# Tuning a minibinder against a tRNA-binding domain

The target is the tRNA-binding domain of the phenylalanine–tRNA ligase beta subunit from *Blochmanniella floridana*.

Target sequence: SNKFYGIVIAKIIECQVHPSLADTWIMTVNSGGGNIINIITNNMNYNKNTKVVVANIGAILPNGNIIKQINIQGRKSEGVLCTFSMLGLNYYTQKGIIELPIDAPIGCNFY

Starting minibinder, 80 residues: MIDFDNIAKLLVLLYKTKNKEEEFKKVLKEFEDFGFSYDKVEKFFYENEDKFKKLYEYYKKGDEEEAQDFALFLIGLLSL

The predicted pose of the binder on its target:
């Protein structure tokens, strides 16, 4: 079902500074099954090997937003690092992107 | 559904009105209609003013695709 397509457990495998925007990072992310993508964000507190939740291109967030590829100053962003709020899990008031335990299975659907 | 076109226009207006105190405050207030906190948006603007400038420049040039992508990027950052 497309309902849960593209919202998966993933791992940050590399972080680099965006060449032309202050406080902006390009995260290289392994979202399972050989799917390596770049995601552009200002969330620099997360290090290599952090387990995260990614909404891939084509994913539909609970608010109806459909994730698309965007181009930011010559660099592609191919997904979104999810927060609990983005996924409708507002019981968790934690700010920032979701971090999962080191043993969380890359490529599996988050819910 | 979220109306991304209306939010994108407000993002452009924040930069356009940044030196016009009363107008700037009104634009900040309008974000509340879309569920964003006035204080959060104001802080986000000052922390990311360089990005708002780039968005405004794209809109002024009529670079529609670049402006749309940059607005989506900013909305994503604001949602963190």
């Amino acid at each position: 079902s497309n309902k849960f397509y593209g919202i998966v457990i993933a791992k940050i495998i590399e972080c680099q500074v965006h060449p032309s925007l202050a406080d902006t990072w390009i995260m290289t992310v392994n979202s399972g099954g050989g799917n390596i993508i770049n995601i552009i964000t200002n969330n620099m507190n997360y290090n290599k090997n952090t387990k995260v939740v990614v909404a891939n291109i084509g994913a539909i967030l609970p608010n109806g937003n459909i994730i698309k590829q965007i181009n930011i100053q010559g660099r592609k962003s191919e997904g979104v690092l999810c927060t609990f709020s983005m996924l409708g899990l507002n019981y968790y008031t934690q700010k920032g992107i979701i971090e999962l335990p080191i043993d969380a299975p890359i490529g599996c659907n988050f819910y | 559904m979220i109306d991304f076109d209306n939010i994108a226009k407000l993002l452009v207006l924040l930069y356009k009105t940044k030196n016009k105190e009363e107008e700037f405050k009104k634009v900040l207030k309008e974000f509340e209609d879309f569920g964003f906190s006035y204080d959060k948006v104001e802080k986000f603007f000052y922390e990311n003013e360089d990005k708002f400038k780039k968005l405004y420049e794209y809109y002024k040039k009529g670079d529609e695709e670049e402006a749309q992508d940059f607005a989506l990027f900013l909305i994503g950052l604001l949602s963190l």

The site spans strands and loops. The target offers hydrophobic side chains at L21, I40, I70, I72 and M86, along with polar groups at T24, N63, N65, K68 and Q73. The binder meets them with helices 3 and 4 and both ends of its chain.

All structures and outcomes here are computed predictions, untested by experiment. Each variant is made from the best design so far, the incumbent, and compared with it. Mutations are always in the binder, and target residues are identified as such.

## K51R

Does K51R make this binder stickier to the target?

Prediction: No, far less sticky. In helix 3, K51 hydrogen-bonds to target T24 and the backbone of target A22. With arginine, the binder cannot be placed reliably. The charge is unchanged, so lysine's smaller tip may be what suits this spot.

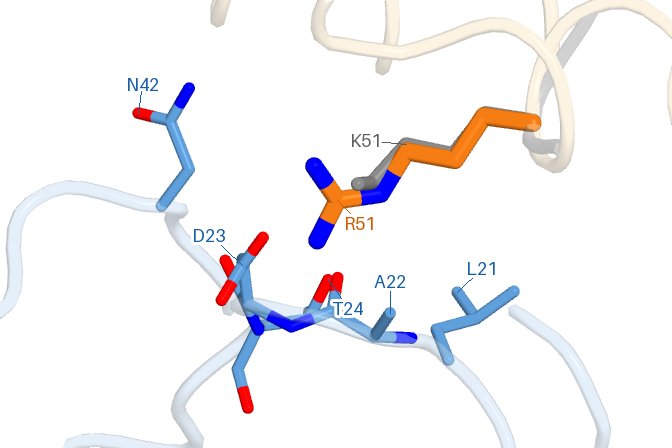
K51R laid onto the earlier pose near target A22 and T24, with the old side chain gray, the new one orange and target residues blue. The close-ups each come from a single predicted structure, whose polar contacts are dashed; the text follows the consensus of the predictions, so the two can differ.

## F4Q

If we introduce F4Q, should we expect the binder to improve?

Prediction: Yes, improvement expected. Both side chains rest against target N65 from helix 1, so the contacts alone do not explain the gain. An amide may simply be a better neighbor for asparagine than an aromatic ring is. F4Q is carried forward.

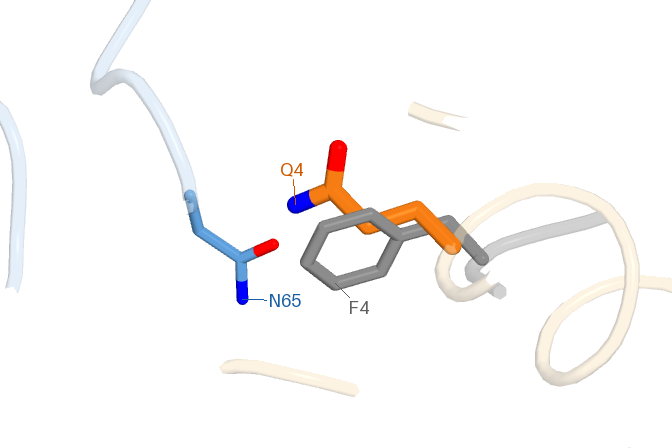
F4Q beside target N65.

## Q4F+D69N

Which tag fits Q4F+D69N: better, worse or tie?

Prediction: Worse, by far. In helix 4, D69 lies against target I70 and hydrogen-bonds to the backbone of target N71. The variant has no dependable binding arrangement. Since Q4F merely restores the starting residue, the lost arrangement points to D69N, which keeps roughly the shape but removes the charge.

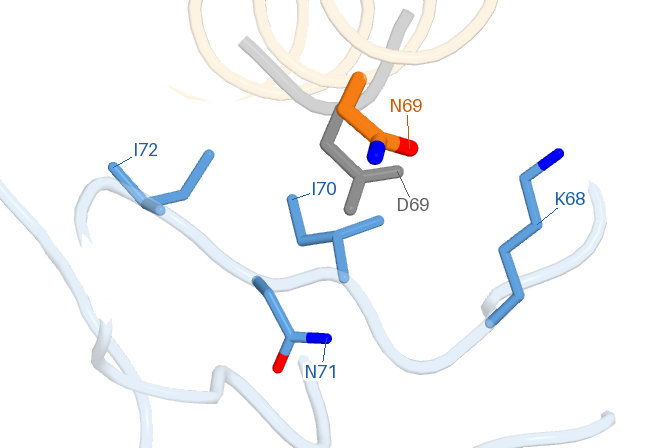
D69N near target K68, I70 and N71.

## D69V

Does D69V make the binder stickier?

Prediction: No, much less sticky. Again, no convincing complex emerges. Valine could in principle touch target I70, but its side chain cannot replace aspartate's hydrogen bond to the target N71 backbone, a likely cause of the decline.

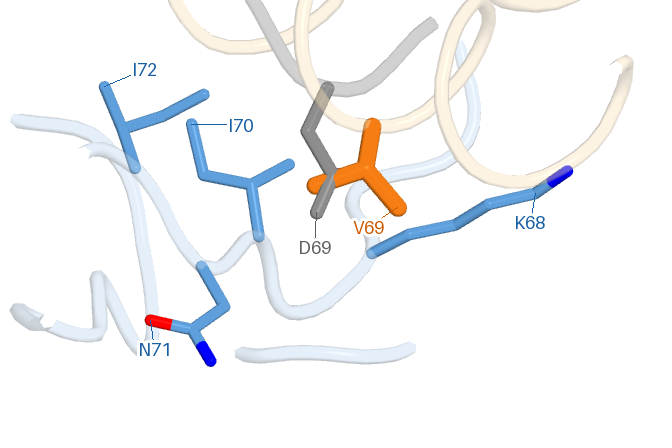
D69V near target I70, N71 and I72.

## L72F+L80N

Should we expect an improvement from L72F+L80N?

Prediction: No, expect a large decline. In helix 4, F72 keeps leucine's contacts with target K68 and I70. At the binder's tail, N80 touches target T83 but gives up target M44 and M86, while binder L77 loses target T41. Reduced hydrophobic packing is a plausible cause, though neither mutation is tested alone.

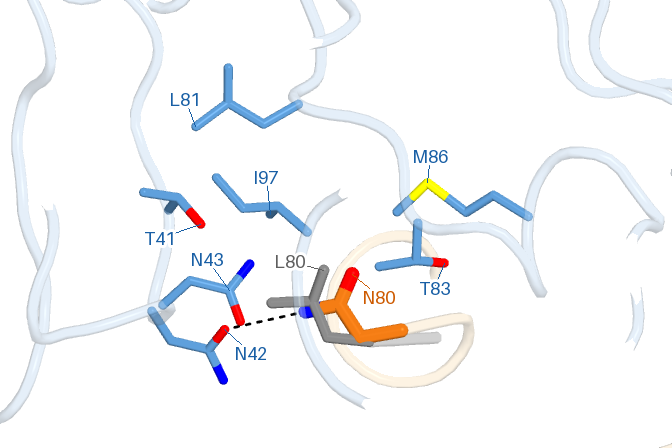
L80N near target T41, T83 and M86.

## D69S

Is the D69S variant better, worse or a tie?

Prediction: Far worse. Serine only grazes target I70, N71 and I72, the backbone hydrogen bond disappears, and binder L72 loses target K68. Together with asparagine and valine, this suggests that the position needs aspartate's combination of reach and charged acceptor oxygens.

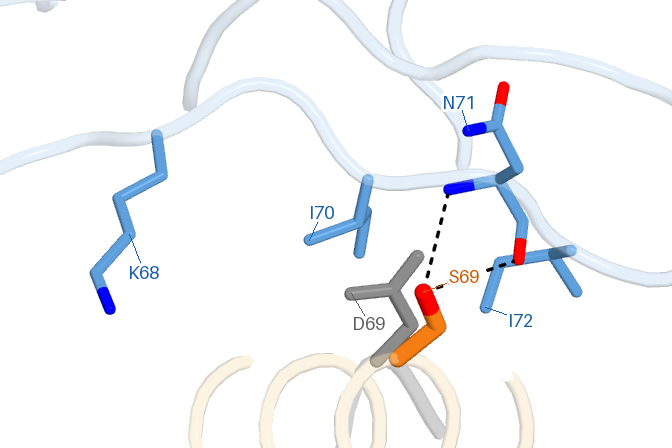
D69S beside target K68, I70, N71 and I72.

## F73V

Does F73V help the binder stick?

Prediction: No, it is far less sticky. The ring of F73 extends from helix 4 onto target I40 and I72. With valine, the binder finds no reliable placement. Valine is hydrophobic too, but probably too short to cover this patch.

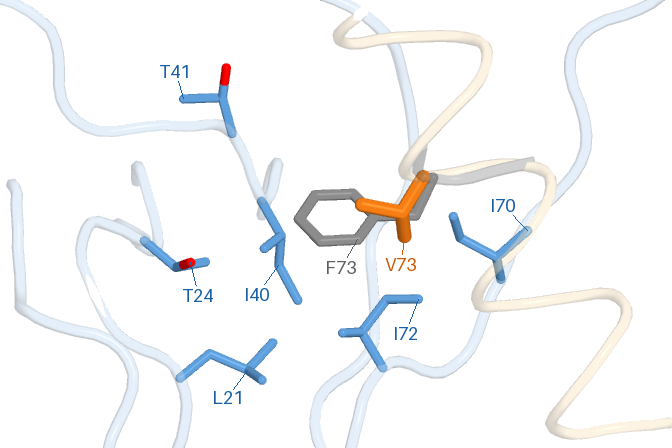
F73V laid onto the earlier pose near target I40 and I72.

## F73T

If we introduce F73T, should the binder improve?

Prediction: No, expect a steep decline. The binder's position again becomes uncertain. Threonine is about the size of valine, and its hydroxyl presumably offers nothing to the greasy side chains of target I40 and I72.

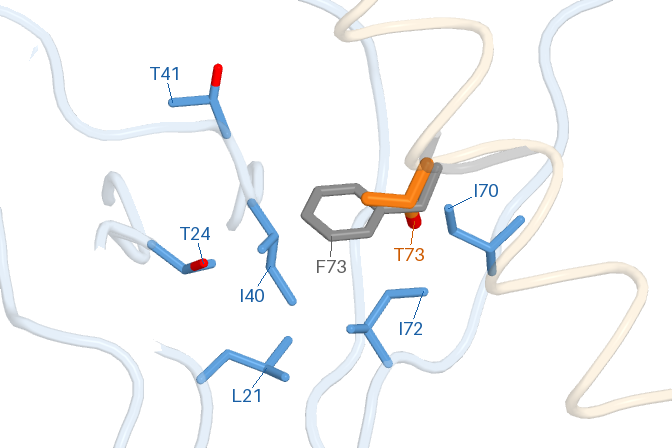
F73T laid onto the earlier pose near target I40, T41 and I72.

## L77T+L80Y

How would you tag L77T+L80Y: better, worse or tie?

Prediction: Much worse. In helix 4, L77 touches target T41 and N42, whereas T77 retains only the latter. Y80 loses target M44, keeps target M86, reaches target T83 and hydrogen-bonds to the target L81 backbone. Binder K51 and F73 also gain contacts with target L21 and T41, respectively. These additions may fail to repay the lost leucine packing, but the two mutations cannot be judged separately.

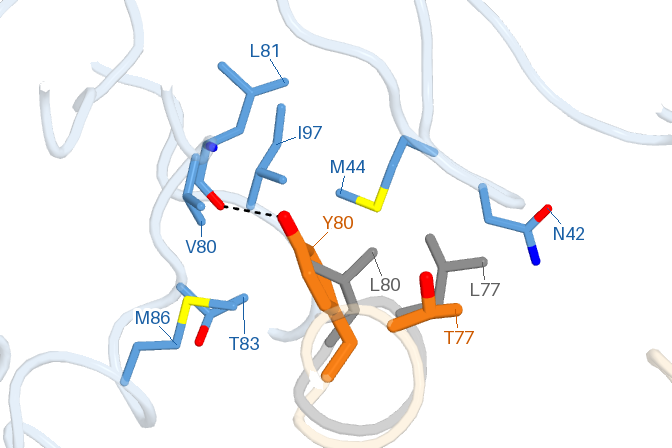
L77T+L80Y near target N42, M44, L81, T83 and M86.

## F73N

Is the binder stickier with F73N?

Prediction: No, far less sticky. Putting a small amide where the ring meets target I40 and I72 leaves no trustworthy complex. Valine, threonine and asparagine differ in polarity, so their shared problem is probably the loss of a large hydrophobic surface.

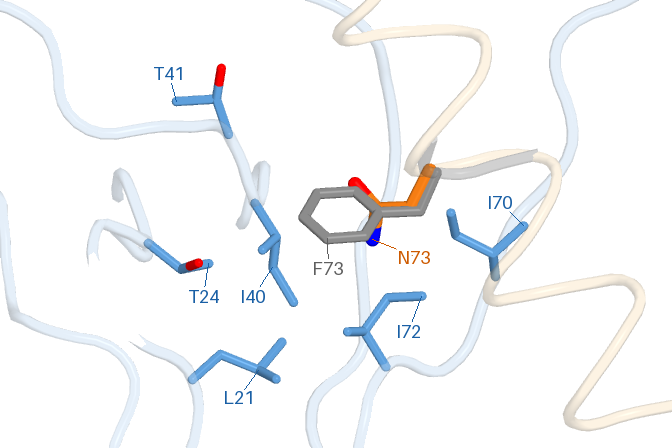
F73N laid onto the earlier pose near target I40, I70 and I72.

## D50W+K51T

Would you expect D50W+K51T to improve the binder?

Prediction: No, expect a large decline. In helix 3, D50 only brushes target A22, while K51 hydrogen-bonds to that residue's backbone. The variant cannot be positioned with confidence. Threonine is probably too short to stand in for lysine, although the bulky tryptophan could also interfere.

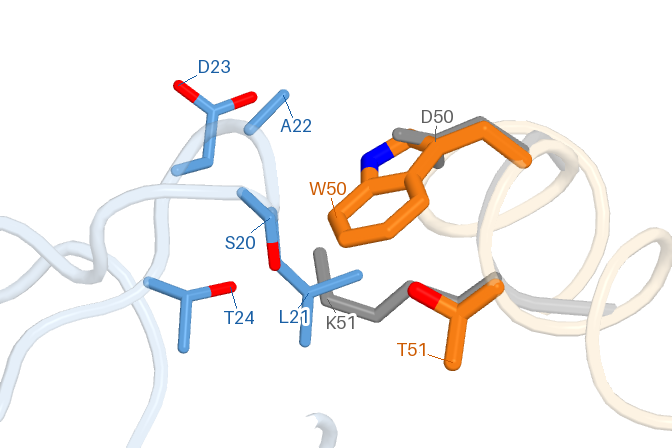
D50W+K51T laid onto the earlier pose near target L21, A22 and T24.

## I2L+L80M

Which tag fits I2L+L80M: better, worse or tie?

Prediction: Better. In the incumbent's opening loop, I2 has no lasting contact. L2 lies along target N63, G64 and N65 and forms a backbone-to-backbone hydrogen bond with target N63. Nearby, binder Q4 gains a hydrogen bond to target N65.

At the other end, M80 keeps target M86 and trades target M44 for T83, with which it makes a backbone hydrogen bond. Both ends appear better seated, and either could be responsible. Both mutations join the incumbent.

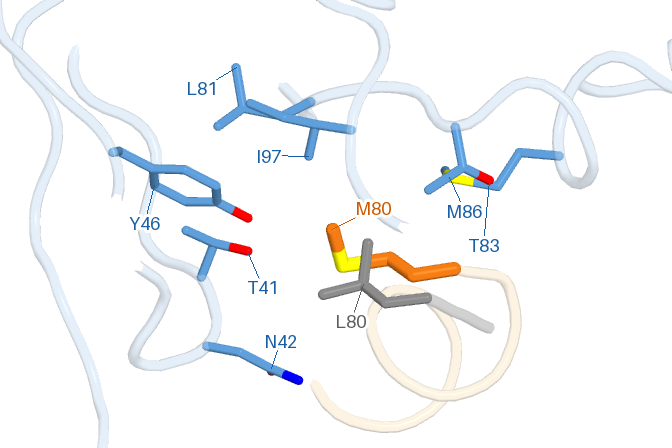
L80M near target L81, T83 and M86.

## Q4F

Does Q4F make this incumbent stickier?

Prediction: No, less sticky. Phenylalanine still touches target N65 but cannot make glutamine's hydrogen bond. Binder L2 slips off target G64 and N65, and binder M80 loses its bond to target T83. A salt bridge appears between binder D69 and target K68, apparently without making up the difference. Glutamine is thus favored in both backgrounds.

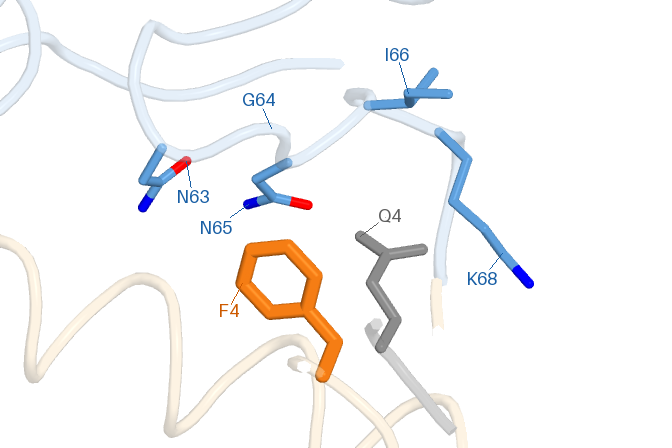
Q4F near target G64, N65 and K68.

## E64K

If we introduce E64K, should we expect an improvement?

Prediction: No, expect no meaningful change. This helix 4 position has no persistent contact with the target as either residue, which probably explains why reversing its charge is tolerated. Binder K54 loses touch with target Q73 at no evident cost. The incumbent stays.

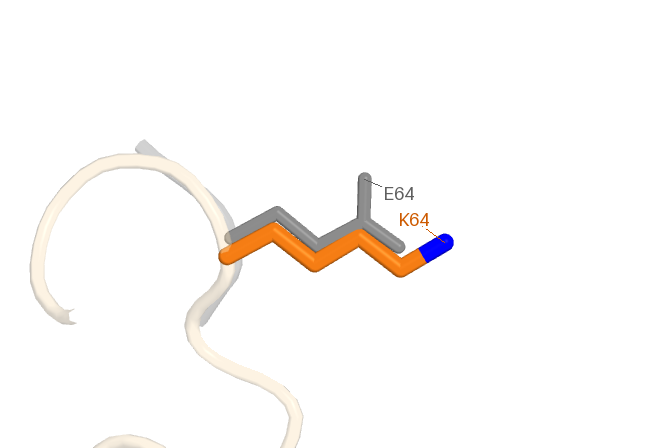
E64K, with no target residue close enough to be drawn.

## L2I+Y58L

Is L2I+Y58L better, worse or a tie?

Prediction: Tie. I2 keeps its contact and backbone bond with target N63 but leaves target G64 and N65. In helix 3, Y58L removes a hydrogen bond to target Q73, which leucine scarcely reaches. Binder K54 and E66 now bond to that glutamine and may compensate. Neither mutation is kept.

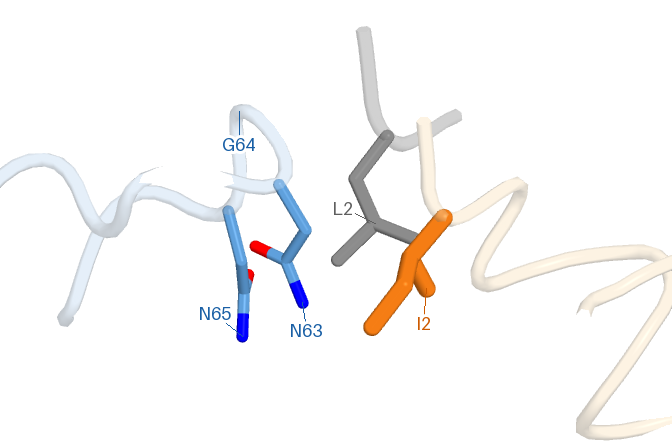
L2I beside target N63, G64 and N65.

## K54Y+L77H

Does K54Y+L77H make the binder stickier?

Prediction: No, far less sticky. In helix 3, Y54 keeps target Q73 and adds target L21. H77 retains target T41 and N42 and hydrogen-bonds to the latter's backbone. Binder N48, F70 and F73 gain contacts too, but binder L2 loses target G64 and binder M80 loses its bond to target T83.

The contacts do not readily explain so large a drop. One possibility is that burying polar histidine in leucine's place costs more than its new bond returns, though K54Y may contribute.

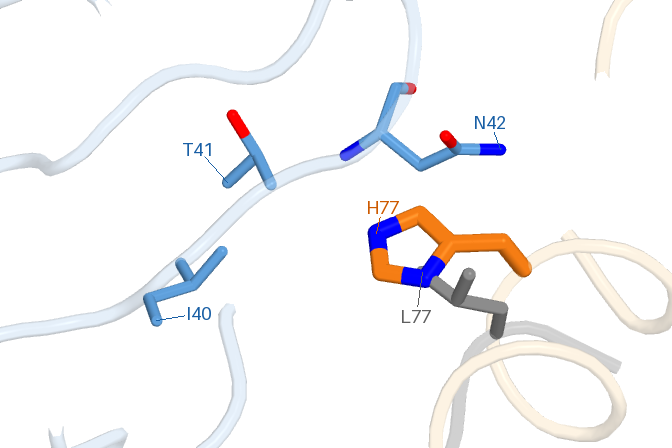
L77H near target I40, T41 and N42.

## G76N

Should we expect G76N to improve the binder?

Prediction: Yes, a large improvement is expected. Lacking a side chain, G76 in helix 4 hardly reaches target N65. Asparagine hydrogen-bonds to it and rests against target V80. Binder Q4 gains a bond to target K68 and binder F73 reaches target I70, while binder K54 loses target Q73. Asparagine seems to fill an unused space with a matching polar group. This variant becomes the incumbent.

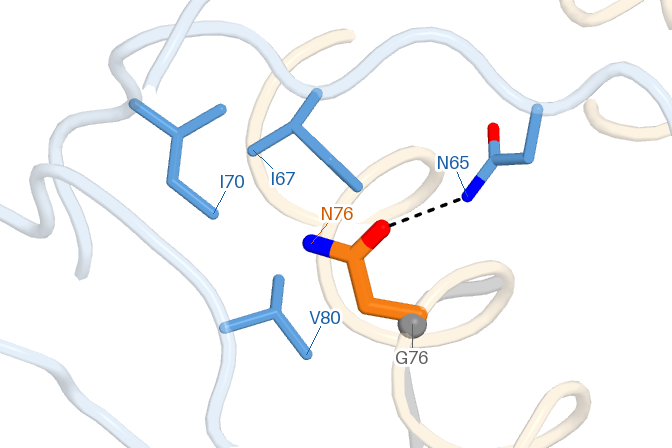
G76N near target N65, I70 and V80.

## L2Q

How would you tag L2Q: better, worse or tie?

Prediction: Worse. In this incumbent, L2 lies against target G64 and N65, with its backbone bond now going to target G64. Q2 makes no lasting contact, and binder S79 loses a hydrogen bond to target N63. Glutamine has the same backbone groups, so leucine's packing probably helps hold them in place.

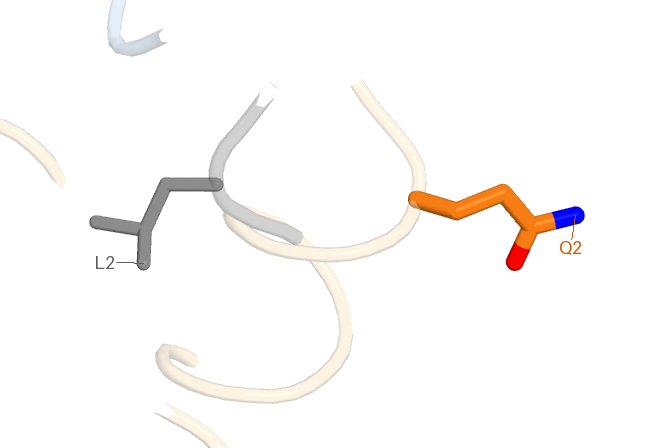
L2Q, with the old binder laid onto the new pose and no target residue close enough to be drawn.

## What this target wants from a binder

The best design carries I2L+F4Q+G76N+L80M. It is predicted to be far better than the start, and its interface is modelled with confidence.

Final sequence: MLDQDNIAKLLVLLYKTKNKEEEFKKVLKEFEDFGFSYDKVEKFFYENEDKFKKLYEYYKKGDEEEAQDFALFLINLLSM

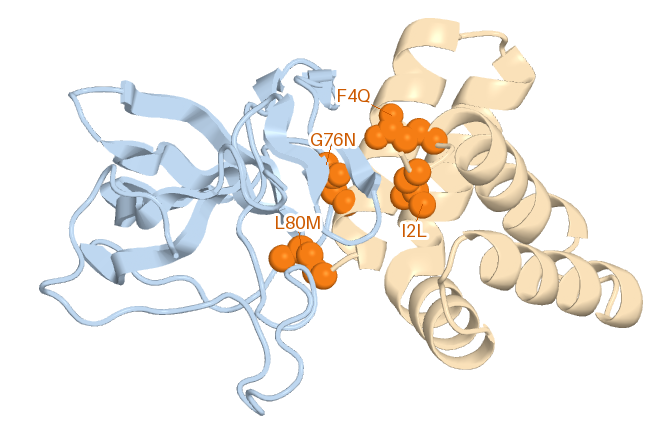
The final complex, with the target pale blue, the binder pale orange and the side chains of I2L+F4Q+G76N+L80M as orange spheres.

The predictions favor a hydrophobic center on helix 4. The large ring of F73 covers target I40, T41, I70 and I72, flanked by binder F70, L72 and L77. The case for those leucines is less direct, since each is changed only alongside another mutation, and F70 is untested.

Around that center, they favor closely fitted polar side chains: lysine at 51 for target A22 and T24, aspartate at 69 for the target N71 backbone, and the amides of Q4 and N76 for target N65. At the chain ends they favor hydrophobic residues, with leucine at 2 along target G64 and N65 and, less certainly, methionine at 80 against target M44, T83 and M86. Binder positions 58 and 64 look more tolerant.

The predictions argue against shrinking F73, replacing K51 or D69 even with close relatives, or putting glutamine at 2 or phenylalanine at 4. They also warn against judging a variant by the contacts it adds: both variants that replace L77 with a polar residue gain hydrogen bonds and still fare far worse.